User: What surface does this nanobody cover on its target, a bacterial dinitrogenase iron-molybdenum cofactor biosynthesis domain-containing protein?

Target: MKIAIESNDGVTIKSPFVRTTGYLVYDVEQSGITGTEFRKTESKQKTVGPVTKLPVMVNDCKTVISRGMNRGNLQSLKEKGIDVFITFKLSARDAVKFYLKENLINSKTLY

Starting nanobody: EVQLVESGGGLVQPGGSLRLSCAASGFTFSSYMFSWVRQAPGKGLEWVATINPEGSERDYVDSVQGRFTISRDNAKKSLYLQMNSLRAEDTAVYYCARLETIDGVPIIETPKRGQGTLVTVSS

Computed backbone of the complex, before any changes:
């Protein structure tokens, strides 16, 4: 499964009050974290073709780890069945580890 | 009734310091994330700093990083902003802002805030 963290630098969780330009995405299996990918928008991106929204960038993710967001982004994630997990960790790596400890450490993992 | 009351503003010279306070009442203070936001004359609201409910994690807009410190005292139901090395561009009305939540998610639009306290940085 995939877990996304709102991150503009690929290391820290962004402030909810700055524009989101990316997601750090972890691949998670029964054995733990098996991969990572930093998905970033082009910061100068204007509409070149179909509009690509930030929630579309995480359509393959089970959960988005965040510190908070606007109502429109929350609604979009909920409509796609993507969970939102709130953390106050500064490090994206610490945030995903905390999430897994809270949610997937035992029999909660279906795989 | 939810109340947020800012204080501690005033006139200060560039390079000076001020400490803003926000007294909260009418809700469980320790359950909420808080921000300081500011509005310069004729401008929109600008986010300044945010602090989590426990006070252990803090975040700042780049222009104040290293100069301002947000803090809270949950026993006193109070939020603070220590402002050092003040500059003319810091002149604004400063607001204490409680973030609302939807399904446990802090929502960053239209936060509940007080009436503000004016900070003027001028020679």
């Amino acid at each position: 499964m995939k877990i996304a963290i709102e991150s503009n630098d690929g290391v820290t969780i962004k402030s909810p009050f700055v524009r989101t330009t990316g997601y750090l995405v972890y691949d998670v299996e029964q054995s733990g974290i098996t991969g990572t990918e930093f998905r970033k928008t082009e910061s100068k991106q204007k509409t070149v073709g179909p509009v690509t929204k930030l929630p579309v960038m995480v359509n393959d993710c089970k959960t988005v780890i965040s510190r908070g967001m606007n109502r429109g982004n929350l609604q979009s994630l909920k409509e796609k069945g993507i969970d939102v997990f709130i953390t106050f960790k500064l490090s994206a790596r610490d945030a995903v580890k905390f999430y897994l400890k809270e949610n997937l450490i035992n029999s909660k993992t279906l795989y | 009734e939810v109340q947020l009351v800012e204080s501690g503003g005033g006139l200060v010279q560039p390079g000076g310091s001020l400490r803003l306070s926000c007294a909260a009442s009418g809700f469980t203070f320790s359950s909420y994330m808080f921000s300081w936001v500011r509005q310069a004359p004729g401008k929109g609201l600008e986010w300044v700093a945010t602090i989590n409910p426990e006070g252990s994690e803090r975040d700042y807009v780049d222009s104040v990083q290293g100069r301002f410190t947000i803090s809270r005292d949950n026993a006193k139901k109070s939020l603070y902003l220590q402002m050092n090395s003040l500059r003319a561009e810091d002149t604004a009305v400063y607001y204490c802002a409680r973030l609302e939540t939807i399904d446990g998610v802090p929502i960053i639009e239209t936060p509940k805030r007080g009436q503000g306290t004016l900070v003027t940085v001028s020679s």

Reply: It covers mostly loops, with adjoining helix and strand residues. The binder's CDR3 runs along target G68 to R71 and reaches L74, K78, V84 and I86. CDR2 faces target R67 and F88, while framework W47 meets target S15 and F17. Numbering is sequential along each chain, without an antibody scheme. All structures and binding outcomes here are computed predictions rather than measurements.

User: What does the binder mutation E109P do in the first round?

Reply: It is predicted to weaken binding, so the start remains the incumbent, the best design so far. E109, in CDR3, touches target N70 and hydrogen-bonds to the backbone of R71. Proline cannot make that side-chain bond, a possible cause, though the variant has no reliable placement.

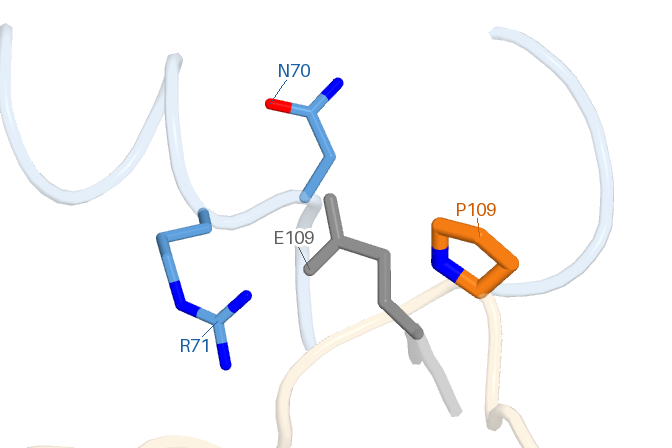
E109P beside target N70 and R71, with the old side chain gray, the new one orange and target residues blue. These views use one predicted model apiece and draw its polar contacts as dashes; the text counts only contacts that most of the models share.

User: And I107Y, in the same loop?

Reply: The modelled interface deteriorates sharply. I107 rests against target R71, whereas the tyrosine variant cannot be placed with confidence. The ring may be too bulky for this spot.

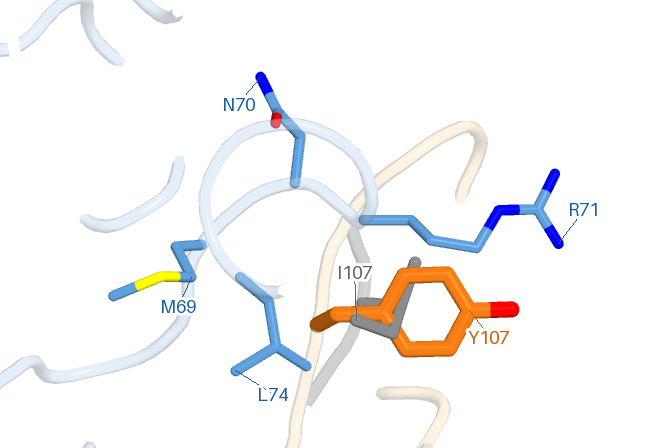
I107Y with target M69, N70, R71 and L74.

User: How does T50V fare in CDR2?

Reply: Predicted binding is about the same, and the incumbent stays. Threonine contacts target F17, and the similarly sized valine contacts both F17 and F88. Trading a hydroxyl for a methyl beside these rings brings no evident advantage.

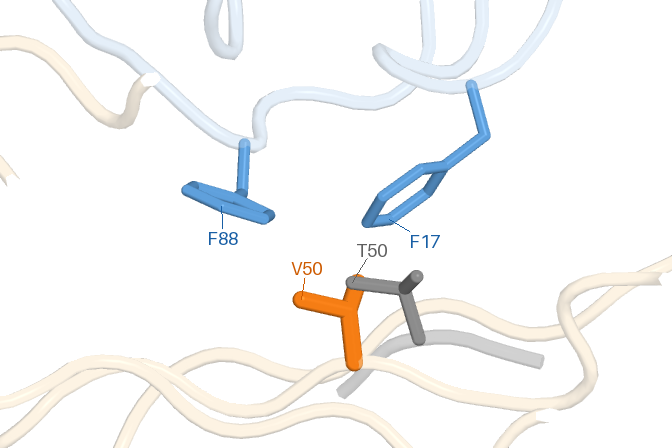
T50V with target F17 and F88.

User: What about F34M+I108T?

Reply: The pair is predicted to strengthen binding and is carried forward. Position 34, in CDR1, has no lasting target contact before or after. In CDR3, T108 keeps isoleucine's contacts with target P16 and M69, including the backbone hydrogen bond to M69, but loses F17 and N70. These contacts do not explain the gain, and neither mutation can be credited alone.

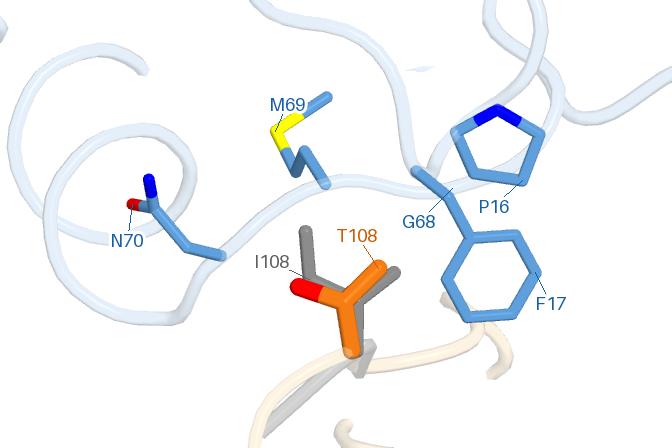
I108T with target P16, F17, G68, M69 and N70.

User: On that incumbent, what does V105W do?

Reply: This variant is predicted to bind far more weakly. V105, in CDR3, sits against a hydrophobic patch made of target L74, V84 and I86. Tryptophan is also hydrophobic but probably too large, although there is no dependable bound structure to check.

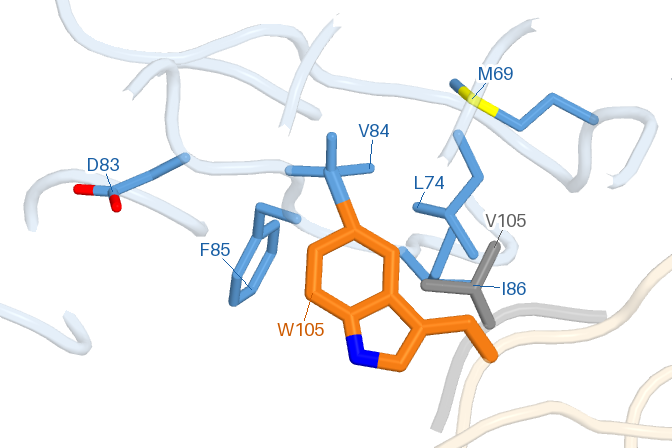
V105W amid target residues including L74, V84 and I86.

User: How does I107L compare?

Reply: It is predicted to bind worse. Leucine touches target R71 as isoleucine does, but binder I102 loses its own contact with R71. Moving the side-chain branch may disturb how CDR3 gathers around that arginine, even with no change in size.

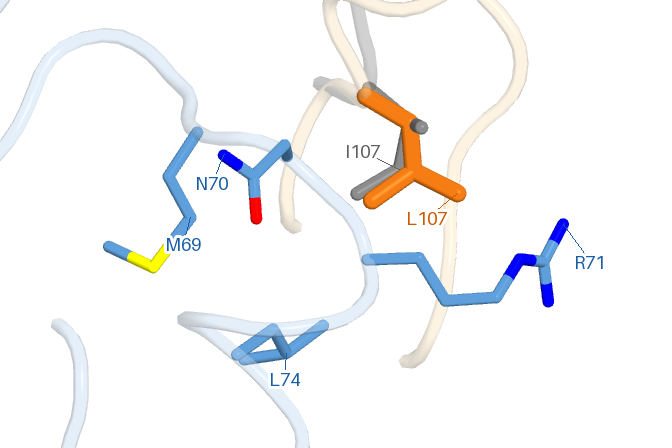
I107L alongside target M69, N70, R71 and L74.

User: What happens with E57W+P106V?

Reply: The modelled interface deteriorates. In the incumbent, E57 of CDR2 lies against target L90; tryptophan meets P16, R67 and F88 instead. In CDR3, V106 retains proline's contact with target G68 and its backbone bond to M69, but loses I86. Elsewhere, binder T108 gains target G68 and binder W47 loses target S15. Removing either a negative charge near R67 or proline's rigidity could be responsible, and this round cannot separate them.

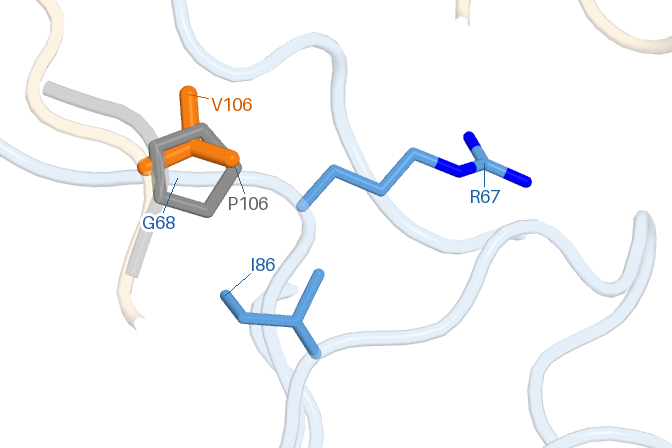
P106V with target R67, G68 and I86.

User: And D59G, in CDR2?

Reply: It is predicted to weaken binding. D59 forms a salt bridge with target R67 and touches L90, while glycine only grazes F88. Binder P53 also loses its contact with target F88. The charge pair plausibly helps hold CDR2 in place.

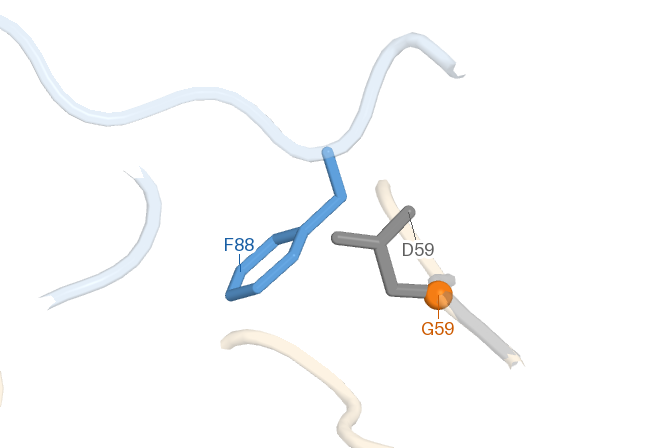
D59G near target F88, with the old binder laid onto the new pose.

User: What comes of E54D, also in CDR2?

Reply: The modelled interface improves, making this the new incumbent. Neither glutamate nor aspartate contacts the target consistently, but binder W47 gains a contact with target V18. Shortening the side chain while keeping its charge may help the loop settle differently, though such an indirect effect is only an inference.

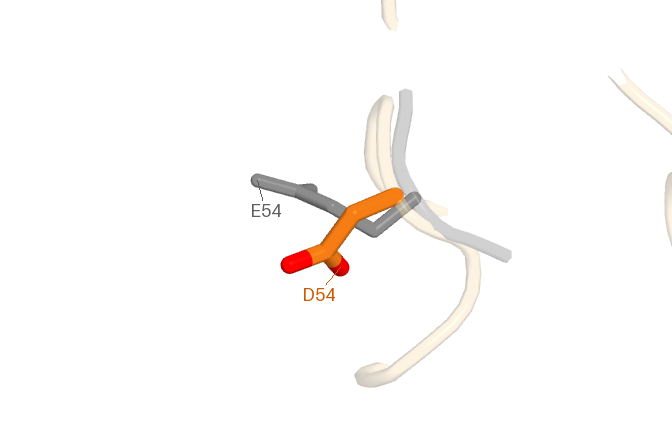
E54D, with no target residue close enough to be drawn.

User: How about D59I?

Reply: The design is predicted to bind more weakly. Aspartate's salt bridge to target R67 and contact with L90 give way to a glancing touch on R67. Binder T108 gains target F17, but binder S35 and L99 lose target F17 and P16, respectively. Hydrophobic bulk apparently does not substitute for the negative charge.

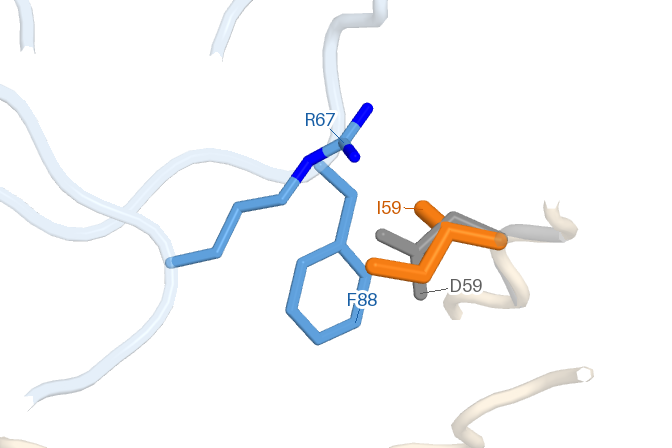
D59I near target R67 and F88, with the old binder superimposed on the new pose.

User: What does P106Q do?

Reply: It is predicted to weaken binding greatly. Glutamine keeps the backbone bond to target M69 and the contact with I86, loses G68, and adds a hydrogen bond to the backbone of R67. That exchange hardly accounts for so large a drop. Proline's ring restricts the backbone and may hold CDR3 in a shape that suits this surface.

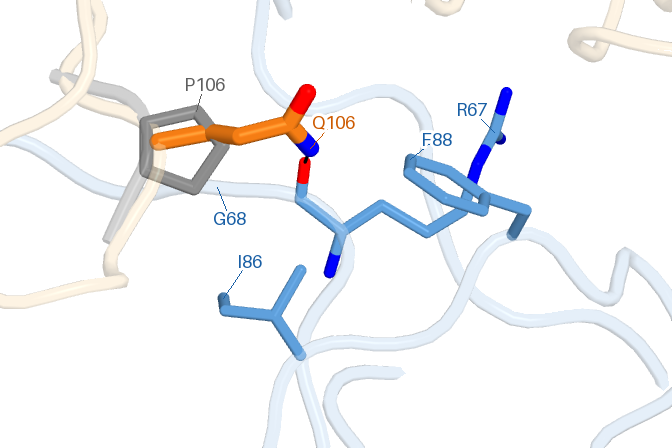
P106Q with target R67, G68, I86 and F88.

User: And L99P+I107L, both in CDR3?

Reply: Together they are predicted to weaken binding. L99 leans on target P16 and F17, while proline there has no stable contact. Position 107 still meets target R71. Binder M33 and T108 pick up target F17, and T108 hydrogen-bonds to the backbone of target N70, evidently without compensating. I107L is unfavorable alone on an earlier incumbent, so the share due to L99P is unclear.

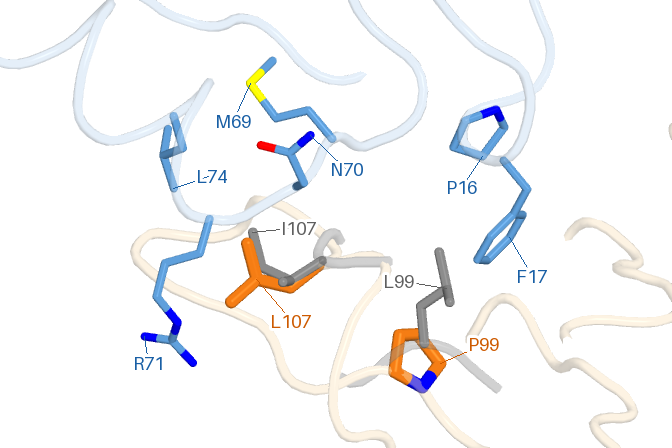
L99P+I107L with target residues including P16, F17 and R71.

User: What is the outcome for D59R?

Reply: The variant is predicted to bind far worse. Arginine still touches target R67 and L90, but the salt bridge is gone and like charges now sit together, which probably adds repulsion. Binder E57 moves from target L90 to F88, while binder S35 loses target F17 and binder W47 loses target V18.

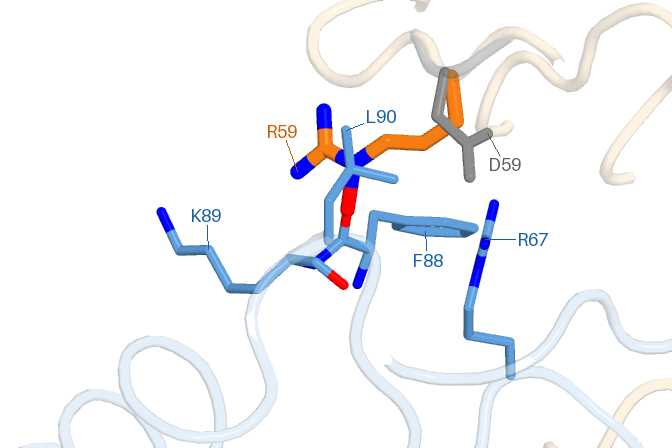
D59R with target R67, F88, K89 and L90, the old binder overlaid on the new pose.

User: How does I107W fare?

Reply: The modelled interface deteriorates severely. Isoleucine lies against target R71, but no trustworthy arrangement emerges with tryptophan. Taken with tyrosine and the milder decline for leucine, this suggests that both size and branching matter here.

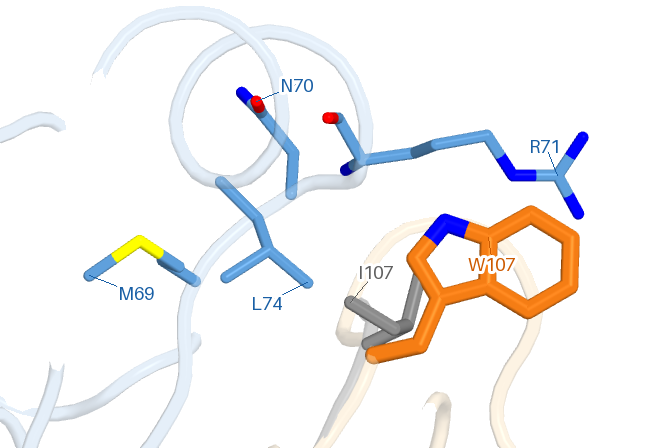
I107W near target M69, N70, R71 and L74.

User: What about S35Q+E109T?

Reply: This design is predicted to bind much more weakly. In the incumbent, S35 of CDR1 touches target F17, and E109 contacts target N70 and R71 and hydrogen-bonds to the R71 backbone. The variant's placement is too uncertain to read contacts from. Glutamine might crowd F17, or threonine might fall short of that bond, but neither effect is isolated.

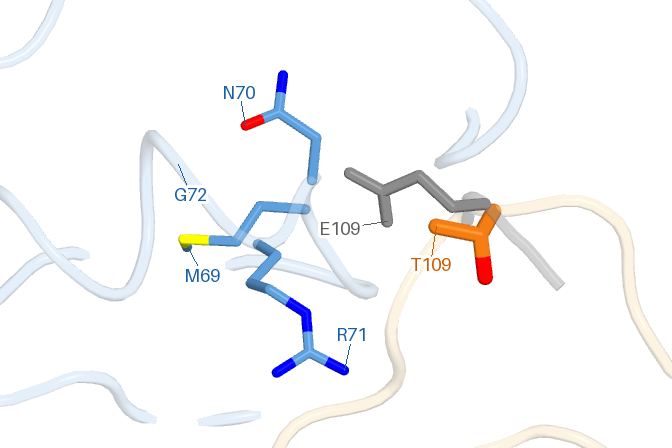
E109T with target M69, N70, R71 and G72.

User: And N52Y+D59H, in CDR2?

Reply: The pair is predicted to weaken binding greatly. N52 rests on target F88, which tyrosine merely brushes. H59 touches F88 in place of aspartate's salt bridge to target R67 and contact with L90. The whole binder shifts: its V37 gains target F17, its W47 trades target S15 and V18 for F88, its S35 loses F17, and its T108 hydrogen-bonds to the backbone of target P16. Losing the salt bridge fits the other results at 59, though tyrosine may contribute.

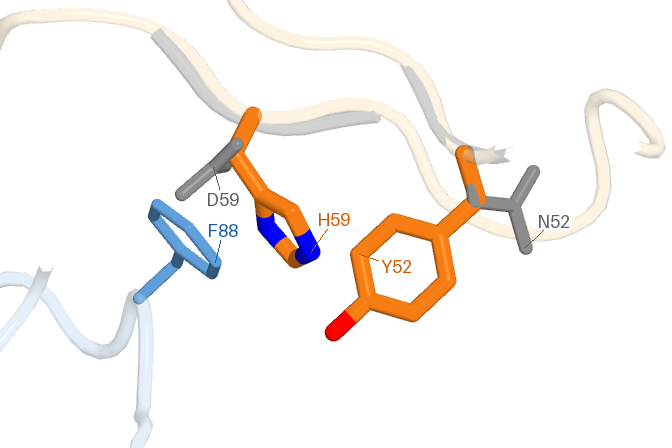
N52Y+D59H around target F88, with the old binder laid onto the new pose.

User: What does T108V do?

Reply: The design is predicted to bind more tightly and becomes the incumbent. Valine keeps threonine's contacts with target P16 and M69 and the backbone bond to M69, and adds N70. A methyl in place of the hydroxyl probably suits the nonpolar proline and methionine. The starting isoleucine is nonpolar too, but its replacement comes with F34M, so it is never compared alone with either residue.

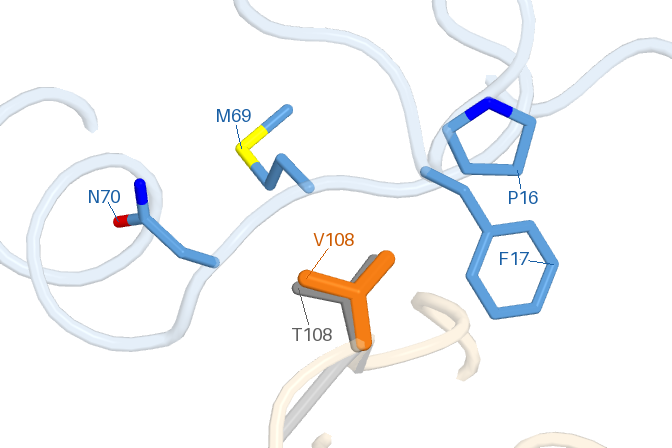
T108V with target P16, F17, M69 and N70.

User: How about P53Y, in CDR2?

Reply: It is predicted to bind much worse, so the incumbent stands. Tyrosine contacts target F88 as proline does. However, binder E57 and D59 both lose target L90, E57 picks up F88, and binder W47 loses target V18. A larger side chain on a freer backbone may rearrange CDR2 at its neighbors' expense.

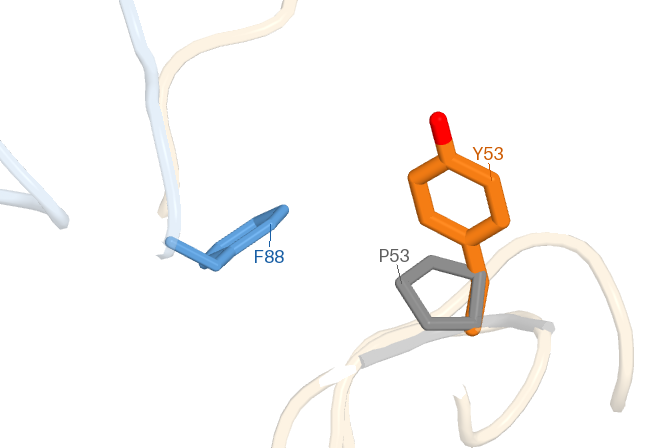
P53Y beside target F88, with the old binder superimposed on the new pose.

User: Which design ranks highest overall?

Reply: The one carrying F34M+E54D+I108V relative to the start. It is predicted to bind far better than the starting nanobody, with moderate confidence in the modelled interface.

Its sequence: EVQLVESGGGLVQPGGSLRLSCAASGFTFSSYMMSWVRQAPGKGLEWVATINPDGSERDYVDSVQGRFTISRDNAKKSLYLQMNSLRAEDTAVYYCARLETIDGVPIVETPKRGQGTLVTVSS

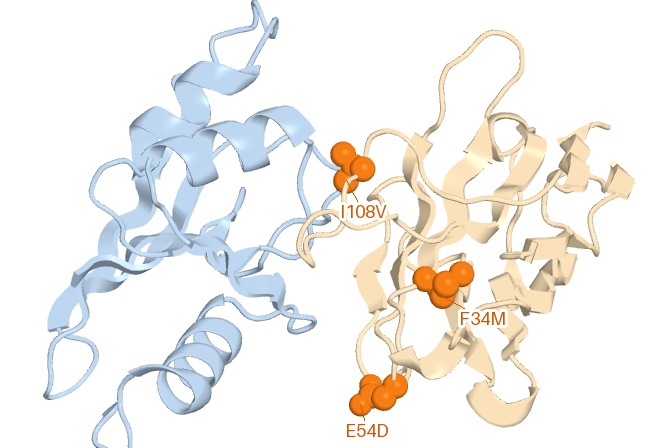
The whole final complex, with the target pale blue, the binder pale orange and side chains that differ from the start as orange spheres.

User: What does this target want from a binder?

Reply: The predictions favor a CDR3 of compact, nonpolar residues from V105 to V108, with backbone hydrogen bonds from 106 and 108 to target M69. That means valine at 105 against target L74, V84 and I86, proline at 106 beside G68, isoleucine at 107 against R71, and valine over threonine at 108 near P16 and M69. They also favor keeping glutamate at 109, which reaches the backbone of target R71. Binder I102 contacts target R71 and L74, and binder D103 pairs with target K78, but no round tests either.

In CDR2, they favor aspartate at 59 opposite target R67, since every replacement tried ranks lower, and proline at 53 against target F88. Aspartate is preferred to glutamate at 54 despite making no steady contact. Binder S35, V37, W47 and L99 surround target F17, binder M33 and N52 meet F88, and binder E57 meets K89 and L90, although none of these positions is tested alone.

The changes to avoid, by these predictions, are large aromatics at 53, 105 and 107, leucine at 107, glutamine at 106, proline at 109, and loss or especially reversal of the negative charge at 59.